The surface that the binder covered was a largely hydrophobic stretch of strand, helix and loop on a nucleotide-binding universal stress protein of the UspA family, from Gammaproteobacteria. The binder was a helical miniprotein of 87 residues. Every structure and every effect on binding described here was computed, and none was measured.

Target sequence: MSDTPQKLLVAVDGSKGSGEAVSLACGLAKRLGVPVELVFVFQTASEALIGLPGGGISREDRKFFVPGAIEKLEEEASEAVFRAARKAVGDADVTIEEKTIFGLPADMLLNHADEVPGAMIVMGRRGHSNVTELFLGSVSQRVIHKAKCPVLLAP

Starting binder: QLSPILIFFAQFAANKEIGKKILEIFKKILKRRIKKEGGKSKELYELLEDLEELEDDENLEKFKNKTPAEAIEIIKKILEEKKKKNQ

This is the structural model for those sequences.
């Protein structure tokens, strides 16, 4: 059990809501004297393909997702997401790290947090807004339910 | 209601460059699957047409700075308007 966070993991997706989470995390990390790691989870396309007419993922479909093609798309997505997040960081006097991971957002964020000693997860809250983000709402709920580390929800 | 491909796209549509590349990849996959099935699936053709509609620069711009939930609603509106024009 960690009494004090040693690193803040901020889930980012390029939205304004994740930017507010970044700002909150930077303020807290400065007071704690700890680094912030911005975490983008690039959700894989394989689950999207399972629902297509004709059944599962064909051998030929998988060829469009060979590492080179997906990595280039991931690199472009990550650059855009982190660029938006850096605007929220601004000139904060805090060590910032950036990391992209692949898979289902909640599960991969949780797995990553389990591997980071003293992690605290920071993410946006969507609970009472009628403009609820579908994936971020379910992601937040699953993270809160399953996390073994502290979780901070930014309003 | 929406195809999982469109839900996946909505997750990243806030960035125009990323969204466009995702649509291009799925269009290639749909075209190949249509060819392999001999053009039998009306659903695959309809999906391909939907992706082509979303690729329009004017439509891609609508997703800028939108959350995934907001993007899903924009996709629904675009596709509903497409159906009305095609009547």
């Amino acid at each position: 059990m960690s009494d004090t966070p040693q690193k803040l993991l901020v889930a980012v997706d390029g939205s304004k809501g994740s930017g507010e989470a970044v700002s909150l995390a930077c303020g807290l990390a400065k007071r704690l004297g700890v680094p912030v790691e911005l975490v983008f989870v690039f959700q894989t396309a394989s689950e999207a393909l399972i629902g297509l007419p004709g059944g599962g993922i064909s051998r030929e479909d998988r060829k469009f997702f060979v590492p080179g093609a997906i990595e280039k798309l991931e690199e472009e997505a990550s650059e855009a997401v982190f660029r938006a997040a850096r605007k929220a960081v601004g000139d904060a006097d805090v060590t910032i790290e950036e990391k992209t991971i692949f898979g289902l957002p909640a599960d991969m964020l949780l797995n990553h947090a389990d591997e980071v000693p003293g992690a605290m997860i920071v993410m946006g809250r969507r609970g009472h807004s009628n403009v609820t983000e579908l994936f971020l709402g379910s992601v937040s709920q699953r993270v809160i339910h399953k996390a073994k580390c502290p979780v901070l929800l930014a309003p | 209601q929406l195809s999982p491909i469109l839900i996946f796209f909505a997750q990243f549509a806030a960035n125009k460059e990323i969204g466009k590349k995702i649509l291009e990849i799925f269009k290639k996959i749909l075209k190949r699957r249509i060819k392999k099935e001999g053009g039998k699936s009306k659903e695959l053709y309809e999906l391909l047409e939907d992706l082509e509609e979303l690729e329009d620069d004017e439509n891609l711009e609508k997703f800028k700075n939108k959350t995934p939930a907001e993007a899903i609603e924009i996709i629904k509106k675009i596709l509903e308007e497409k159906k009305k024009k095609n009547q």

At the outset, the binder's first helix lay against the target from Phe40 to Leu52, while its second reached the target's Leu49, Phe64, Phe65 and the acidic Glu60 and Asp61. Each variant was compared with the working design, the best binder up to that point.

Tyrosine in place of Gln11, together with histidine in place of Thr67, had a predicted loss of binding as its consequence. The binder's Gln11 had hydrogen-bonded to the target's Gln43, whereas Thr67, in a loop, had no steady partner. The variant could not be placed reliably, and neither substitution could be blamed alone.

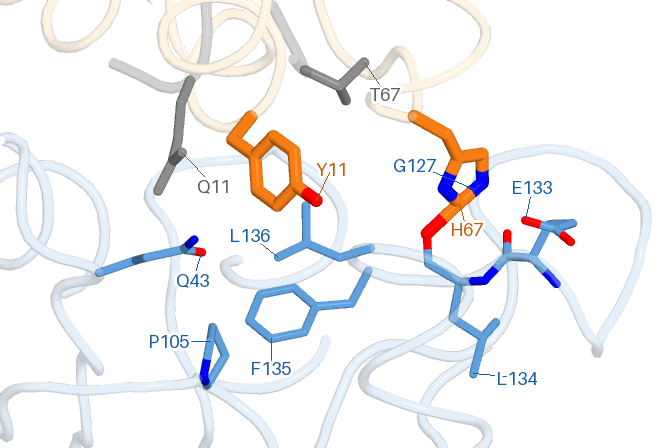
Tyrosine in place of Gln11 and histidine in place of Thr67, shown with target residues including Gln43 and Phe135; old side chains are gray, new ones orange and the target's residues blue. These views use one predicted model apiece and draw its polar contacts as dashes; only those that persist from model to model count as bonds in the text.

Isoleucine in place of Ala69 was likely to be neutral for binding. This alanine, in the binder's fifth helix, had no consistent target contact, and isoleucine only grazed the target's Asp13. The starting binder remained the working design.

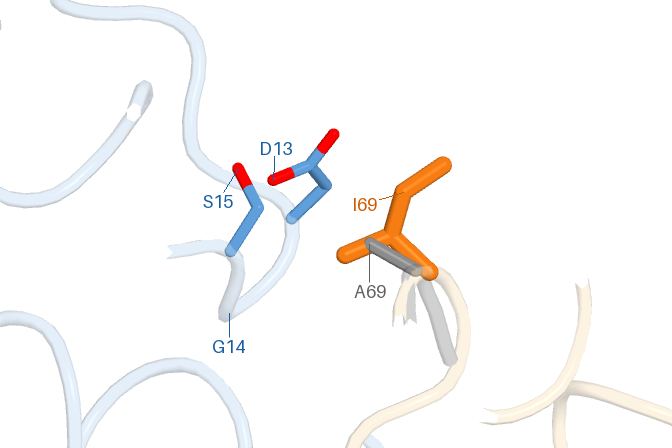
Isoleucine in place of Ala69 near the target's Asp13, Gly14 and Ser15, with the old binder laid onto the new pose.

With methionine in place of both Gln11 and Leu47, the binder appeared in the model to bind less tightly, and its position became uncertain. Leu47, in the third helix, had only brushed the target's Leu52. Methionine lacks the amide that Gln11 offered the target's Gln43, a plausible cause, though the second substitution clouded the inference.

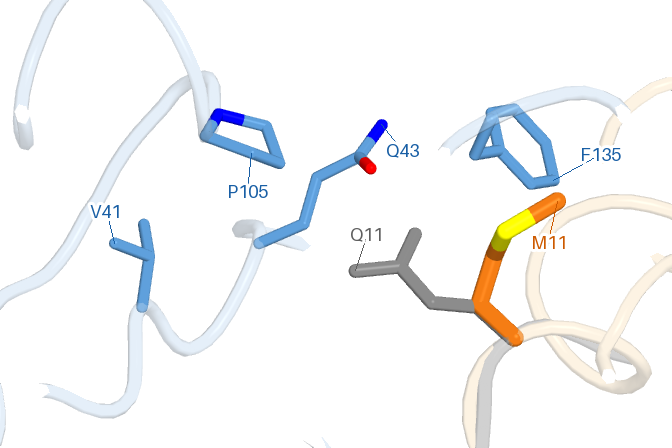
Methionine in place of Gln11 near the target's Val41 and Gln43, laid onto the earlier pose.

Tyrosine in place of Phe12 left predicted binding about where it was. The first-helix phenylalanine had rested on the target's Phe40, Phe42 and Gln43. Tyrosine kept Phe42 and traded the others for Ile70 and Leu73, apparently an even exchange, and it was not kept.

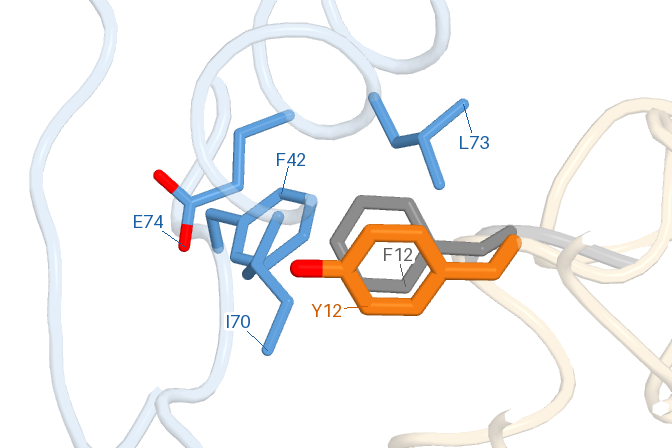
Tyrosine in place of Phe12 among the target's Phe42, Ile70 and Leu73, with the old binder laid onto the new pose.

For lysine in place of Phe26, the computed result was a loss, with no dependable binding arrangement. The ring had reached from the second helix to the target's Ala45 and Leu49. Such nonpolar neighbors would probably offer little compensation for burying a charge.

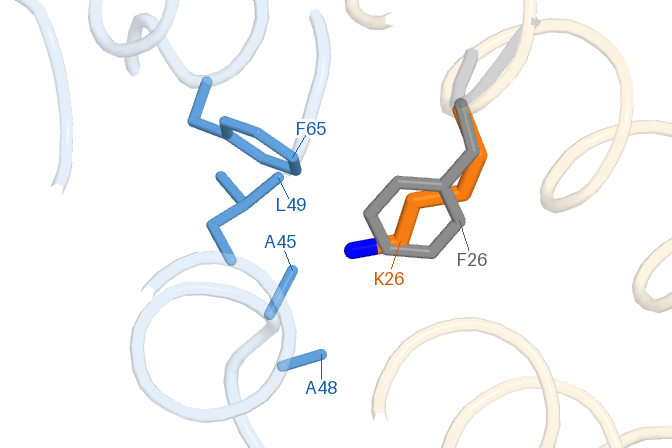
Lysine in place of Phe26 near the target's Ala45, Leu49 and Phe65, laid onto the earlier pose.

Leucine in place of Phe12 was predicted to be highly beneficial, and this variant became the working design. Leucine nestled against the target's Phe42 and Leu73, giving up Phe40 and Gln43, while the binder's Ile72 gained contact with the target's His128. A smaller aliphatic side chain may have let the helix settle better than either aromatic ring had.

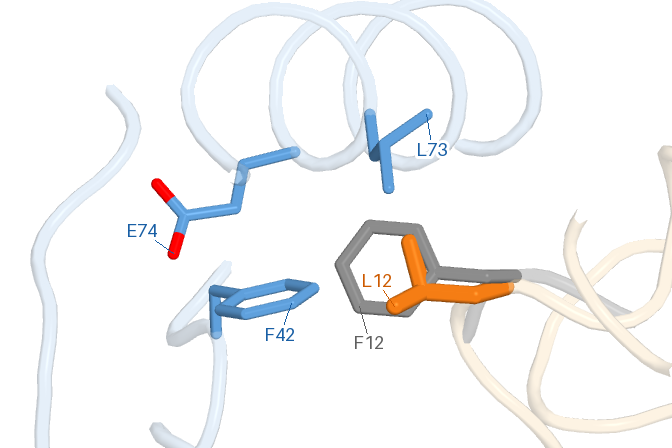
Leucine in place of Phe12 beside the target's Phe42, Leu73 and Glu74.

With tyrosine in place of Phe26, modelled binding was weaker. Tyrosine preserved the ring's contacts with the target's Leu49 and Phe65, added Ala48 and hydrogen-bonded to the backbone of Ala45. However, the binder's Leu30 and Arg33 lost their packing against the target's Leu52. Accommodating the hydroxyl may have cost more than the new bond repaid.

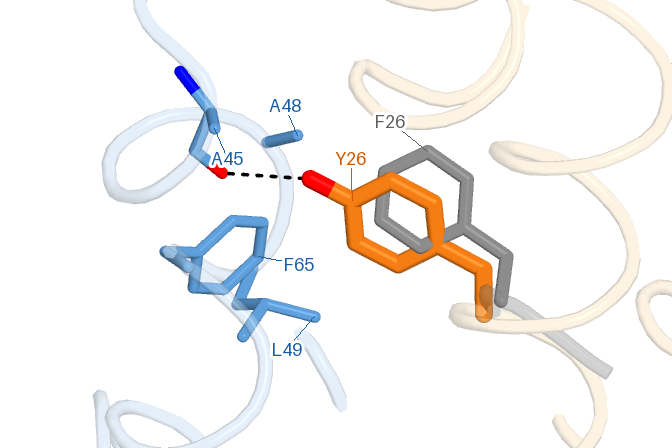
Tyrosine in place of Phe26 among the target's Ala45, Ala48, Leu49 and Phe65.

Glutamine in place of Phe8 shifted predicted binding sharply for the worse, leaving no trustworthy pose. This first-helix ring had sat among the target's Phe42, Thr44, Ala45 and Ile70. A polar amide was presumably a poor filler for that mostly greasy hollow.

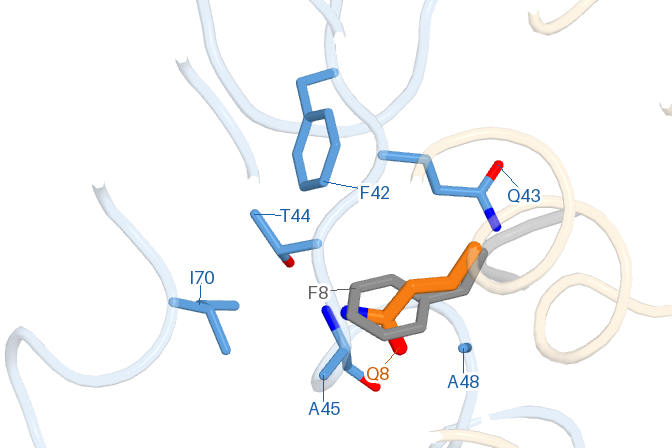
Glutamine in place of Phe8 near the target's Phe42, Ala45 and Ile70, laid onto the earlier pose.

Valine in place of Ile5, paired with isoleucine in place of Arg33, brought a predicted gain, and both entered the working design. Valine kept the target's Leu52 but let go of Ala48, which the binder's Phe26 picked up. Arg33, in the second helix, had formed a salt bridge with the target's Asp61 and hydrogen bonds to the backbone of Pro53 and Gly56. Isoleucine simply lay against Leu52 and Gly56. Those polar bonds thus seemed dispensable, although the credit could not be divided between the substitutions.

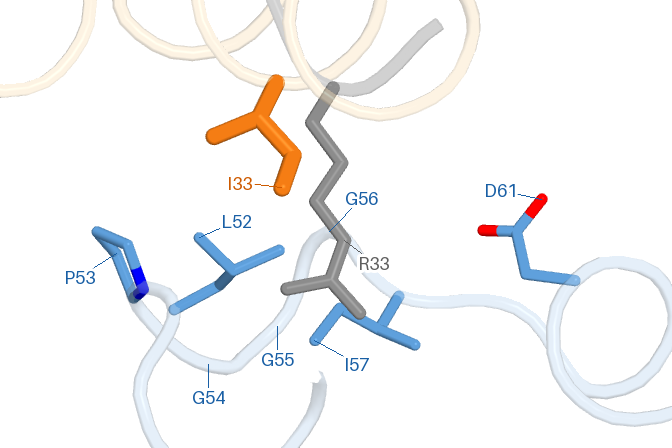
Isoleucine in place of Arg33 beside the target's Leu52, Pro53, Gly56 and Asp61.

Leucine in place of Ile7, with valine in place of Glu37, was expected to be strongly detrimental. The binder's Ile7 had leaned on the target's Gln43, which leucine scarcely reached. Position 37 stayed marginal, skimming the target's Gly54 instead of Pro53, and the binder's Phe26 lost the target's Ala48. Looser packing may have contributed, but these small shifts hardly explained so large a drop.

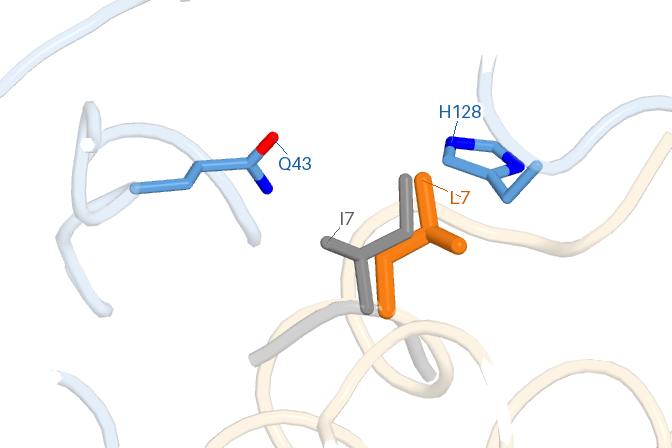
Leucine in place of Ile7 near the target's Gln43 and His128.

With serine in place of Pro68, the binder appeared in the prediction to bind far less tightly. Proline, at the start of the fifth helix, had pressed against the target's Val81, whereas serine made only glancing contact with Asp13, Phe40 and Val81. The ring probably supplied both a nonpolar surface and a rigid backbone.

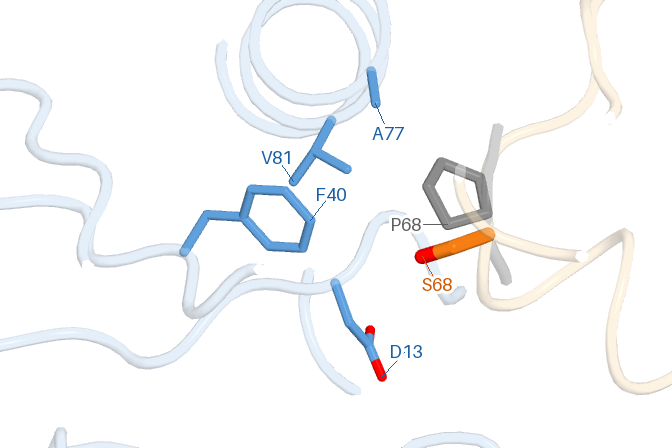
Serine in place of Pro68 near the target's Asp13, Phe40 and Val81.

Tyrosine in place of Arg32, combined with threonine in place of Pro68, moved computed binding steeply downward, and no convincing complex emerged. The binder's Arg32 had by then been forming a salt bridge with the target's Asp61 and a hydrogen bond to the Gly56 backbone. Tyrosine lacked the charge, but given the serine result, losing the proline might have been enough.

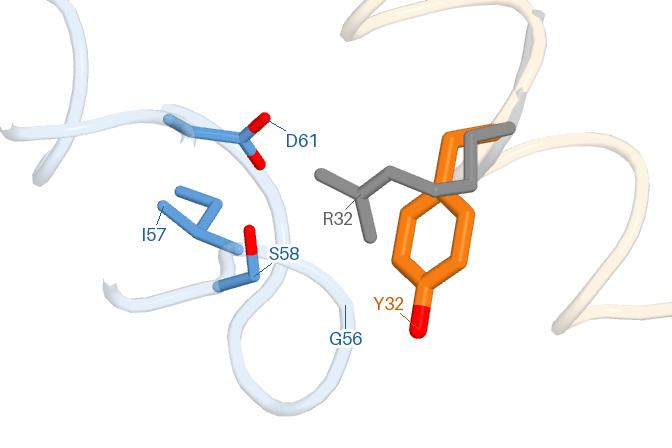
Tyrosine in place of Arg32 near the target's Gly56 and Asp61, laid onto the earlier pose.

The predicted consequence of isoleucine in place of Leu47 was a loss. Both side chains merely skimmed the target's Leu52, so the contacts did not account for it. Branching close to the backbone may have suited the binder's third helix less well.

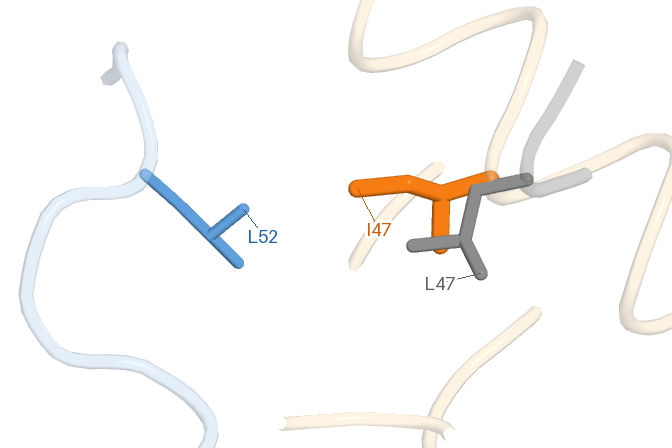
Isoleucine in place of Leu47 near the target's Leu52.

Isoleucine in place of Phe8, alongside histidine in place of Leu47, was likely to be very harmful to binding, and the pose was unresolved. The binder's Phe8 had been touching the target's Phe65 as well as Phe42, Thr44, Ala45 and Ile70. Isoleucine might have been too short to span them, though histidine at the peripheral position 47 could also have hurt.

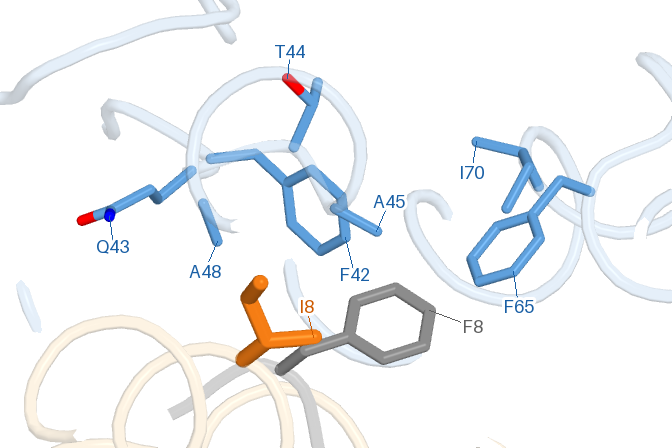
Isoleucine in place of Phe8 with the target's Phe42, Ala45, Phe65 and Ile70.

With isoleucine in place of Ala69, now tried in the updated working design, modelled binding was much weaker. Alanine had come to rest on the target's loop of Asp13, Gly14 and Ser15, forming a backbone-to-backbone hydrogen bond with Asp13. Isoleucine touched Gly14 and Ser15 but lost that bond. Bulk that had been harmless when this position stood clear of the target now seemed to hold the backbones apart.

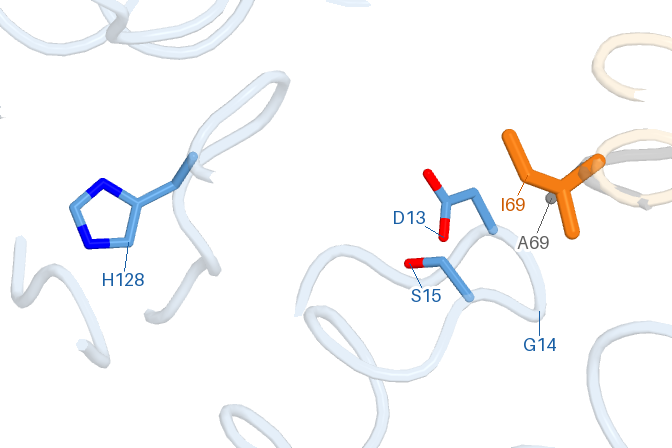
Isoleucine in place of Ala69 beside the target's Asp13, Gly14 and Ser15.

Histidine in place of Leu44 left predicted binding essentially unchanged and was not adopted. The third-helix leucine had rested on the target's Pro53, while histidine only brushed Gly51 and Leu52. That edge contact apparently contributed little.

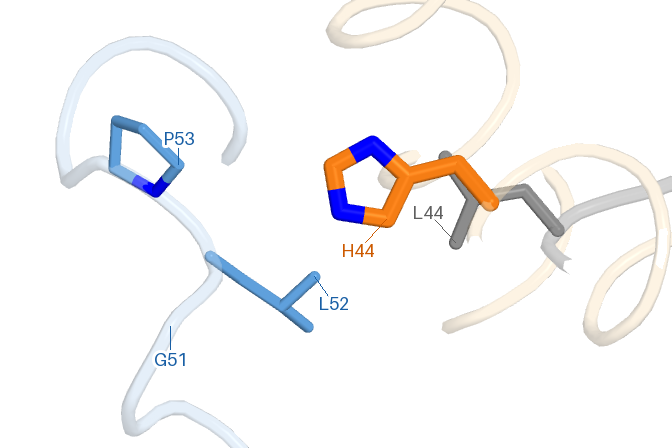
Histidine in place of Leu44 near the target's Gly51, Leu52 and Pro53.

Glycine in place of Ala69 produced a large predicted gain and was carried forward. It gave up alanine's packing on the target's loop but kept the backbone hydrogen bond to Asp13, and the binder's Pro4 gained a backbone hydrogen bond to the target's Gln43. Taken with the isoleucine results, this suggested that once the two backbones met, even a methyl group was in the way.

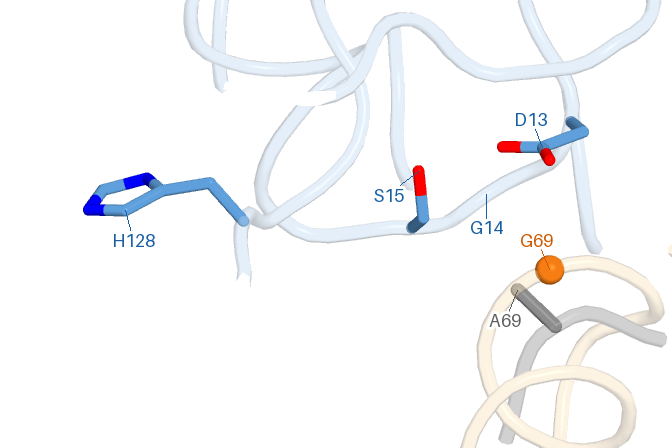
Glycine in place of Ala69 beside the target's Asp13, Gly14 and Ser15.

That variant was the best overall, with a confidently modelled interface and predicted binding far better than at the start. It carried valine in place of Ile5, leucine in place of Phe12, isoleucine in place of Arg33 and glycine in place of Ala69.

Final binder: QLSPVLIFFAQLAANKEIGKKILEIFKKILKRIIKKEGGKSKELYELLEDLEELEDDENLEKFKNKTPGEAIEIIKKILEEKKKKNQ

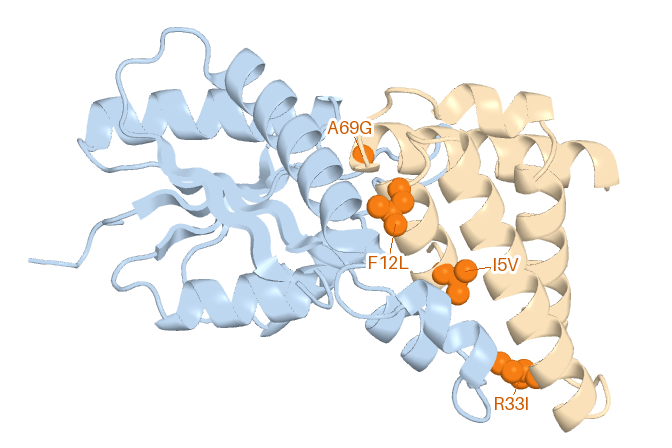
The whole final complex, with the target pale blue, the binder pale orange and the side chains that differ from the start as orange spheres.

The predictions favored a hydrophobic core of closely fitted side chains: phenylalanine at binder position 8 among the target's Phe42, Ala45, Phe65 and Ile70, phenylalanine at 26 against Leu49 and Phe65, and leucine at 12 against Phe42 and Leu73. Valine at 5 and isoleucine at 33 were favored as a pair around the target's Leu52. In the fifth helix, the predictions preferred proline at 68 on the target's Val81 and glycine at 69 against the Asp13 backbone. The binder's Gln11 and Arg32 supplied polar links to the target's Gln43 and Asp61, though neither was tested alone. The changes to avoid, on these predictions, were polar or charged groups at 8 and 26, loss of the proline at 68, isoleucine at 47, and bulk at 69 once it lay against the target's loop.